Recognition of an exposed strand on a bacterial GIY-YIG nuclease by a nanobody

An exposed β-strand poses a double chemical problem: its backbone needs precisely placed hydrogen-bond partners, while its nonpolar side chains need a close-fitting cover. A site of this kind, flanked by helices, was presented to a nanobody by a bacterial GIY-YIG nuclease family protein. All structures and binding effects described here were computed, and none was measured.

Target sequence: MAYVYILRCSDDTYYTGWTKDIDNRLKVHNRGRASKYTRVRLPVKLIYFEYYESESEAKKREAAIKKLSRKEKEKLIKSDENKRRNSNEQRNYAGKESMGGNRCQSKP

Starting nanobody: QVQLQESGGGLVQPGGSLRLSCAASGFTFSNYPMSWVRQAPGEGREWVSYILPSGSSTYYADSVKGRFTIARDNVKNTLYLLMDSLKSDDTAVYYCARATGGPLGPGGLRGLGVWGQGTQVTVSS

Backbone model:
């Protein structure tokens, strides 16, 4: 089992990676020991992940996500917004998309 | 066979405290991020908190930060939400949920694939 993940950095940029241990990887990022990119942009926060049975599939998905533009990544990580007043309309739109794997195929 | 069962809700006065529990079965609890989500009457579902598989990293909605604490016991397969300084705005049905992939945090409801049946928390004077 492996994770493909997206972090939001302190400068509001995104970092994409993969790992077999998301707890440890996040700690290593926030200790400044994971990546030169994130080390100067701490703290980082996990905002998106996907599971894969194989490392091979996770690495392939990571590469695909890294090719996405910022706008495309935001579409990937965006979910239903909380609407403070009208839950009936929110429920009608929410819950249609289940996360079971790769969904974003945007290419340059 | 995957099941999540919440308990510990009830009626409490403003400023009071409650501890919610969520018993997990039918899956390897320690492998999954877990979330608390709440739904007030007539409103949409609101993400409250999530916790990573080991329990070492926790995240909170701004509306509850500093008042609520999420925790997990991977030996007992149980998720907790300790709620302090409760306000009337915290009145809701509280659900625990297993994250199966997708967004986490604010608005991250579609990443939550398995839900409990909920426990009612009512804060009133």
């Amino acid at each position: 089992m492996a994770y493909v993940y997206i972090l939001r950095c302190s400068d509001d940029t995104y970092y994409t990676g993969w790992t077999k241990d998301i707890d440890n990887r996040l700690k290593v990022h926030n200790r400044g020991r994971a990546s030169k990119y994130t080390r100067v942009r701490l703290p980082v926060k996990l905002i998106y992940f996907e599971y894969y049975e194989s490392e091979s599939e996770a690495k392939k998905r990571e590469a695909a996500i890294k090719k996405l533009s910022r706008k495309e990544k935001e579409k990937l990580i965006k979910s239903d917004e909380n609407k403070r007043r009208n839950s009936n309309e929110q429920r009608n739109y929410a819950g249609k998309e289940s996360m079971g794997g790769n969904r974003c195929q945007s290419k340059p | 066979q995957v099941q999540l069962q919440e308990s510990g809700g009830g009626l409490v006065q403003p400023g009071g405290s409650l501890r919610l529990s969520c018993a997990a079965s039918g899956f390897t609890f320690s492998n999954y991020p877990m979330s608390w989500v709440r739904q007030a009457p007539g409103e949409g579902r609101e993400w409250v908190s999530y916790i990573l598989p080991s329990g070492s990293s926790t995240y909170y909605a701004d509306s509850v930060k500093g008042r609520f604490t999420i925790a997990r016991d991977n030996v007992k397969n149980t998720l907790y939400l300790l709620m302090d300084s409760l306000k009337s705005d915290d009145t809701a049905v509280y659900y625990c949920a297993r994250a199966t992939g997708g967004p986490l945090g604010p608005g991250g409801l579609r990443g939550l694939g398995v839900w409990g049946q909920g426990t009612q928390v009512t804060v009133s004077s």

Residues were numbered sequentially along each chain, without antibody conventions. In the starting model, CDR3 residues Gly102 and Leu104 paired their backbones with target Phe49 and Ile47. CDR1 met target Tyr3, Phe49 and Tyr51, while CDR2 reached target Ile22, Asp23 and Leu46. Each step was compared with the parent sequence, the best design up to that point.

The first step, Tyr59Arg + Arg110Ile, was predicted to be damaging. Binder Arg110 had hydrogen-bonded to the backbone of target Leu76 and Lys78, which an isoleucine side chain cannot do, while Tyr59 had only grazed the surface. The variant could not be placed reliably, so the lost bonds remained a conjecture.

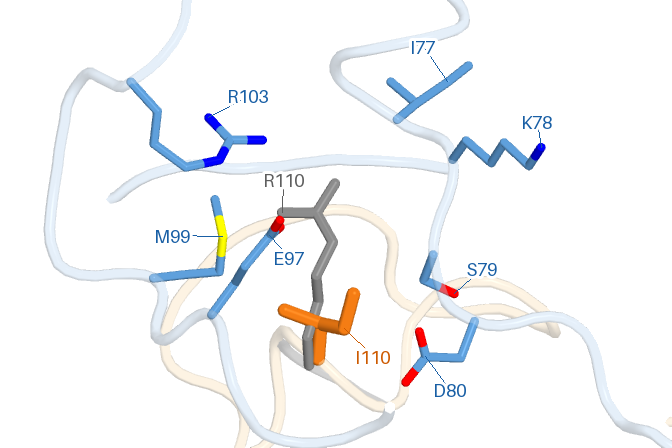
Arg110Ile is overlaid on the parent pose near target Lys78 and Ser79, with the old side chain gray, the new one orange and target residues blue. Here and below, any dashes link polar atoms that lie close in one sampled model; the text follows the consensus of the predictions, so the two can differ.

Pro53Gln + Leu104Arg + Gly108Asp came out far behind in the prediction. Binder Pro53 had rested on target Ile22, and Leu104 against target Leu46, Ile47 and Phe49; Gly108 had no lasting partner. No dependable complex emerged, but polar or charged groups probably suited these nonpolar surfaces poorly.

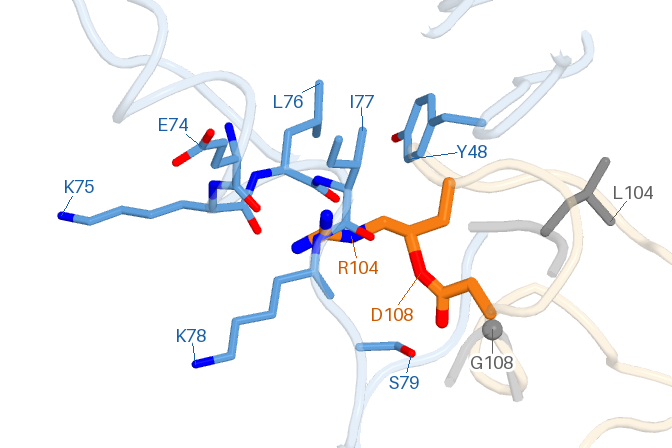
Leu104Arg and Gly108Asp are overlaid on the parent pose, with target Tyr48 and Glu74 through Ser79.

With Leu104Val + Gly107Thr, predicted affinity was lower. Valine shortened a side chain lying on the target strand, and threonine replaced a flexible glycine that skimmed target Ser79. The binding geometry was uncertain, and the two effects could not be separated.

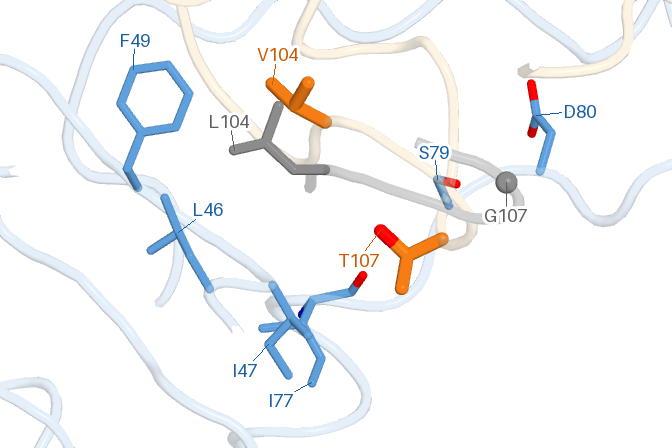
Leu104Val and Gly107Thr appear on the parent pose beside target Leu46, Ile47, Phe49 and Ser79.

Ser54Ala + Ser56Asp + Gly107His was predicted to be severely damaging. Binder Ser54 had hydrogen-bonded to target Asp23, with Ser56 nearby. Removing a hydroxyl and adding a negative charge beside that carboxylate could both have hurt, as could bulk at binder position 107, although no trustworthy pose was available to show this.

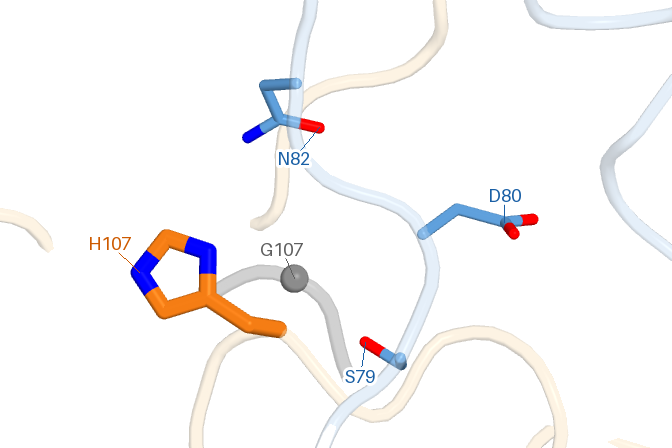
Gly107His is superimposed on the parent pose near target Ser79, Asp80 and Asn82.

Pro53Trp + Gly107Leu fell far behind in the prediction. Both mutations introduced larger side chains, one where proline had met target Ile22 and the other near target Ser79. Crowding was a plausible cause, though the variant's placement was unresolved.

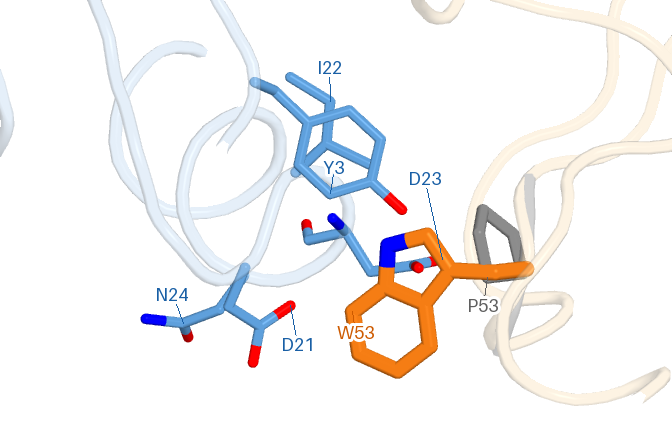
Pro53Trp is shown on the parent pose with target Tyr3, Ile22 and Asp23.

Predicted affinity was much lower for Tyr50Arg + Leu52Arg + Tyr59Thr. Binder Leu52 had leaned on target Leu46, which Tyr59 brushed, whereas Tyr50 made no consistent contact. Two arginines may have disrupted this largely nonpolar face, but the model gave no firm arrangement.

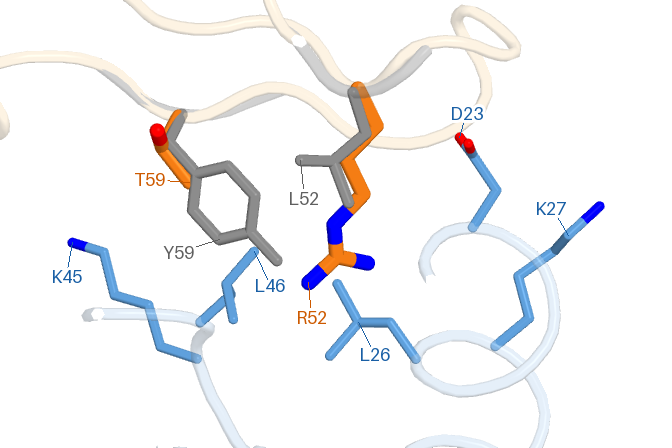
Leu52Arg and Tyr59Thr are overlaid on the parent pose near target Asp23, Leu26 and Leu46.

Leu52Asn + Ser54His + Gly108Asn was predicted to be strongly damaging. It removed both the leucine on target Leu46 and the serine bonded to target Asp23, and altered a CDR3 glycine without steady contacts. In the absence of a reliable pose, the two CDR2 losses were only the likeliest explanation.

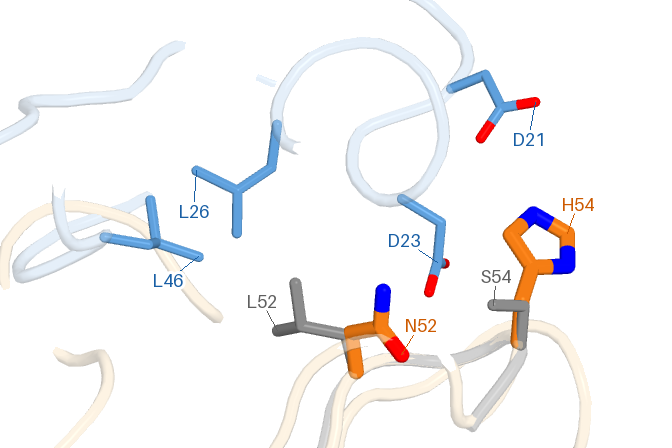
Leu52Asn and Ser54His appear on the parent pose with target Asp23, Leu26 and Leu46.

The prediction put Ser57Asn + Leu104Gly + Gly107Pro far behind. Binder Ser57 and Gly107 had been marginal contacts, but glycine at 104 deleted the side chain covering target Leu46, Ile47 and Phe49. Proline may also have distorted the loop, although no convincing complex was obtained.

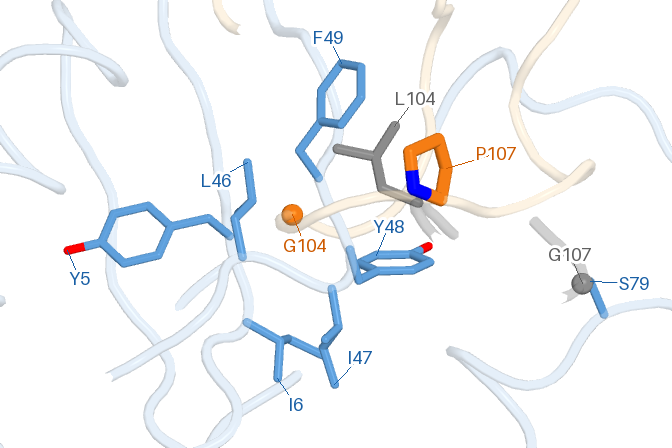
Leu104Gly and Gly107Pro are placed on the parent pose beside target Leu46 through Phe49 and Ser79.

For Ser54Asn + Ser56Gln, predicted affinity was far lower. Both serines had lain by target Asp23. The new pose was uncertain, but since amides can also donate hydrogen bonds, the result suggested that small size mattered here as well as polarity.

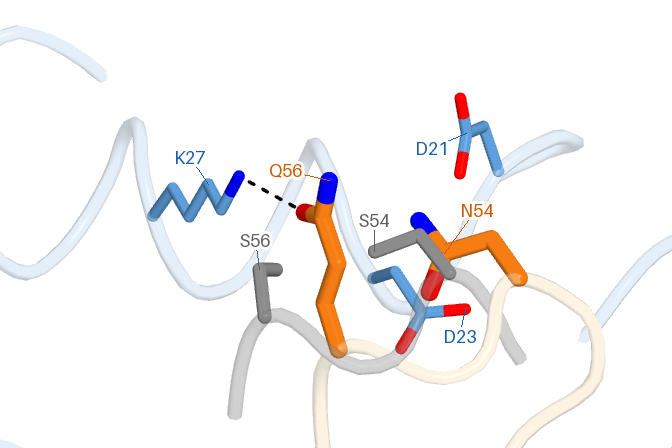
Ser54Asn and Ser56Gln are shown with target Asp21, Asp23 and Lys27.

Leu52Arg + Tyr59Gln + Gly107Gln was predicted to be very damaging, leaving the starting nanobody as the parent sequence. The variant had no well-defined position. All three polar or charged replacements of binder Leu52 had fared badly, consistent with a need for nonpolar contact at target Leu46, though none was tested alone.

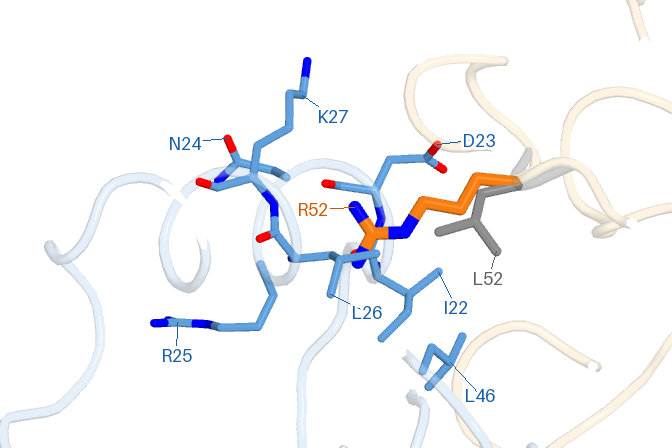
Leu52Arg is overlaid on the parent pose near target Ile22 through Lys27 and Leu46.

Tyr32His + Thr100Met came out ahead in the prediction and became the parent sequence. Binder Thr100 had scarcely reached the strand, whereas Met100 lay against target Tyr51 and formed a backbone-to-backbone hydrogen bond with it. His32 touched the same ring, as Tyr32 had. The nanobody shifted, and its Arg110 lost the bond to target Leu76. Longer backbone pairing plausibly contributed, but neither mutation was isolated.

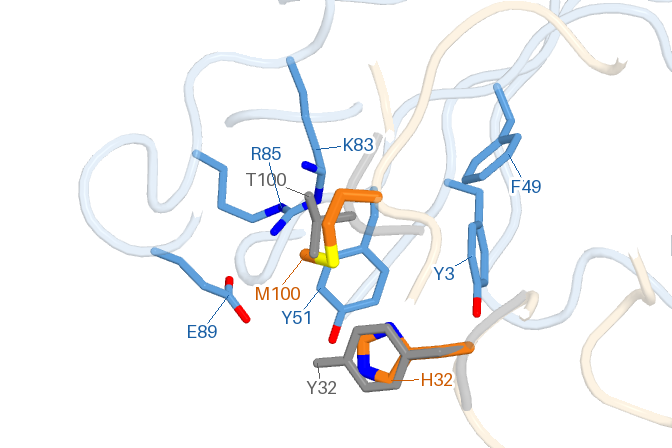
Tyr32His and Thr100Met are shown near target Tyr3, Phe49 and Tyr51, with the old binder laid onto the new pose.

Pro33Ile + Leu104Val + Gly113Asp was predicted to be highly advantageous and was carried forward. Binder Ile33 kept the contact with target Phe49 and added packing and a backbone hydrogen bond to target Tyr3; unlike proline, isoleucine has a backbone NH available. Val104 preserved leucine's contacts, and Asp113 reached target Asn92, where glycine had lacked a partner. As the pose moved, binder Tyr50, Leu52 and Tyr59 gained contacts with target Phe49, Asp23 and Leu46, respectively. Leu104Val had earlier appeared in a losing step, so the accompanying mutations or the new background evidently mattered.

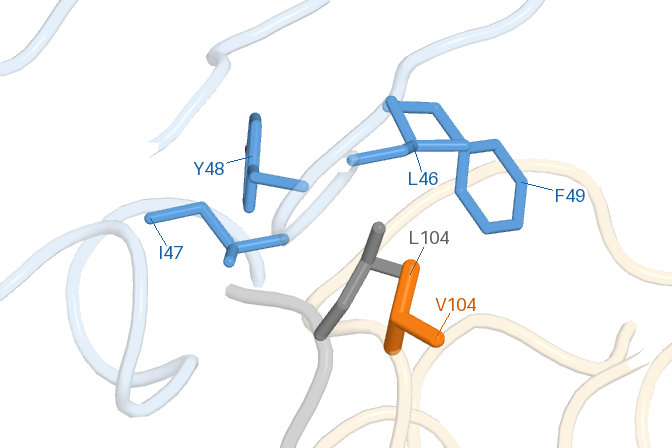
Leu104Val is shown against target Leu46, Ile47, Tyr48 and Phe49.

Ile33Pro + Gly101Arg + Leu109Gly came out far behind this new parent sequence in the prediction. Restoring proline removed both of that position's interactions with target Tyr3, and in the shifted pose binder Tyr59 and Pro103 lost target Leu46 and Tyr48. New contacts from binder Arg101 and Arg110 to target Glu50 and Glu81 did not compensate, and Gly109 hardly engaged. This supported a role for Ile33 without proving it.

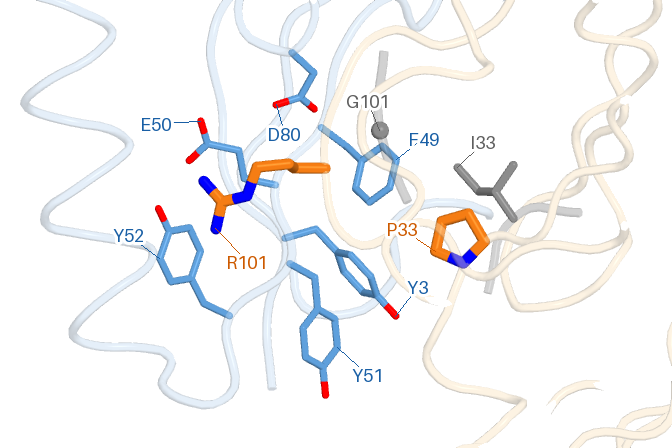
Gly101Arg and Ile33Pro appear with target Tyr3, Phe49, Glu50 and Tyr51.

His32Ala + Leu109Gly lowered predicted affinity. Alanine gave up histidine's contact with target Tyr51 and merely brushed target Tyr3, while binder Leu52 parted from target Asp23 as the pose changed. Binder position 109 had no steady contact before or after, which pointed to the missing ring, although an effect on loop shape remained possible.

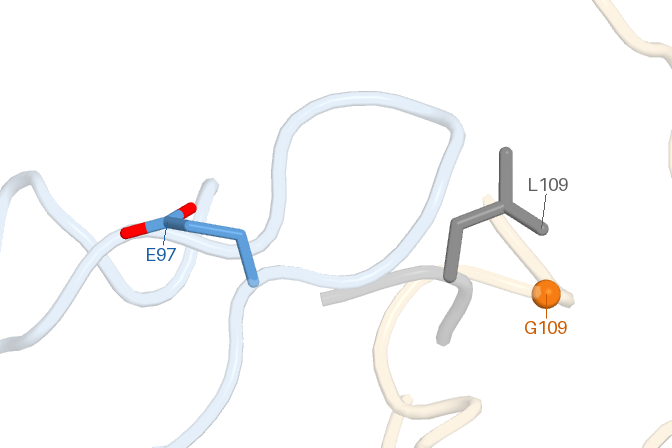
Leu109Gly is shown with target Glu97.

Asn31Met + His32Tyr was predicted to be heavily damaging. Binder Met31 retained the contact with target Met1 and the backbone bond to target Tyr3, and Tyr32 still met target Tyr51. The pose shifted, but the contacts did not explain the loss.

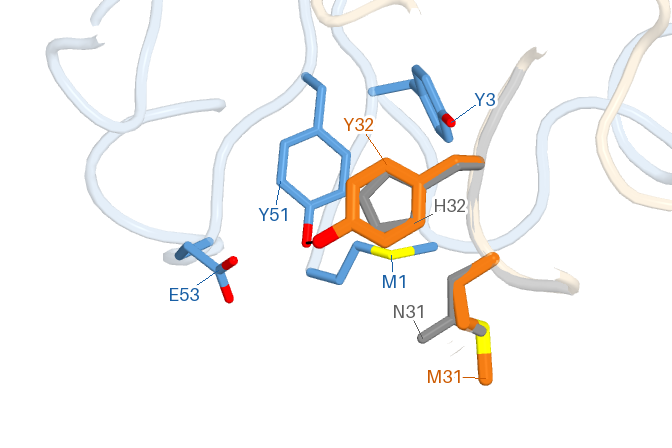
Asn31Met and His32Tyr appear near target Met1, Tyr3 and Tyr51, with the old binder laid onto the new pose.

With Ile33Met + Pro53Tyr, predicted affinity was much lower. Both original residues had touched target Tyr3, with Ile33 also on target Phe49 and Pro53 on target Ile22. No secure pose resulted, but the longer side chains may have overfilled this region, in keeping with the earlier losses involving glutamine and tryptophan at 53.

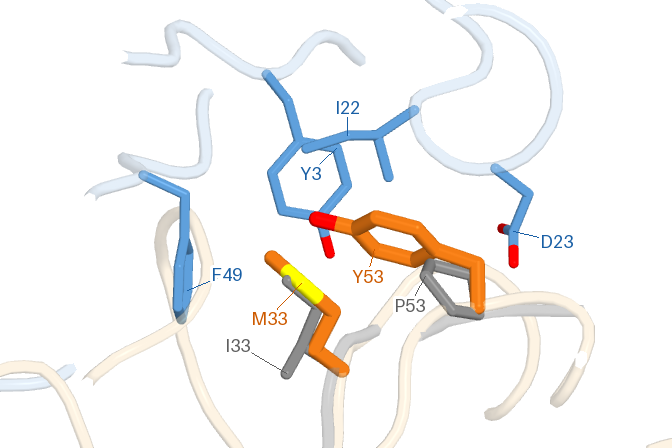
Pro53Tyr and Ile33Met are overlaid on the parent pose beside target Tyr3, Ile22, Asp23 and Phe49.

The best design therefore carried Tyr32His + Pro33Ile + Thr100Met + Leu104Val + Gly113Asp. It came out far ahead of the start in the prediction, with a confidently modelled interface.

Final sequence: QVQLQESGGGLVQPGGSLRLSCAASGFTFSNHIMSWVRQAPGEGREWVSYILPSGSSTYYADSVKGRFTIARDNVKNTLYLLMDSLKSDDTAVYYCARAMGGPVGPGGLRGLDVWGQGTQVTVSS

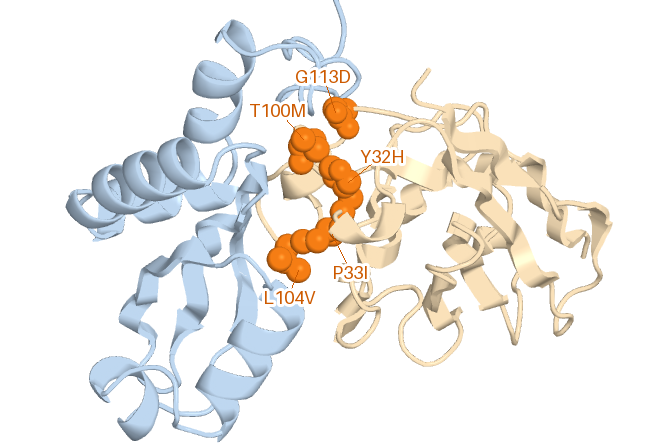
The final complex is shown with the target pale blue, the binder pale orange and the side chains that differ from the start as orange spheres.

Overall, the predictions favored a CDR3 whose Met100, Gly102 and Val104 paired their backbones with target Tyr51, Phe49 and Ile47, with nonpolar side chains at binder positions 99, 100, 103 and 104 covering the strand. In CDR1 they favored Asn31 together with His32, and a branched hydrophobic residue with a free backbone NH at 33, against target Tyr3 and Phe49. In CDR2 they favored nonpolar Leu52, compact Pro53 and small hydroxyl side chains at 54 and 56, both bonded to target Asp23. Although mutations were always tested in groups, the predictions argued against charge or polarity at binder position 52, bulk at 53, larger or acidic replacements for the two serines, arginine or glycine at 104, and replacement of Gly107 or Gly108.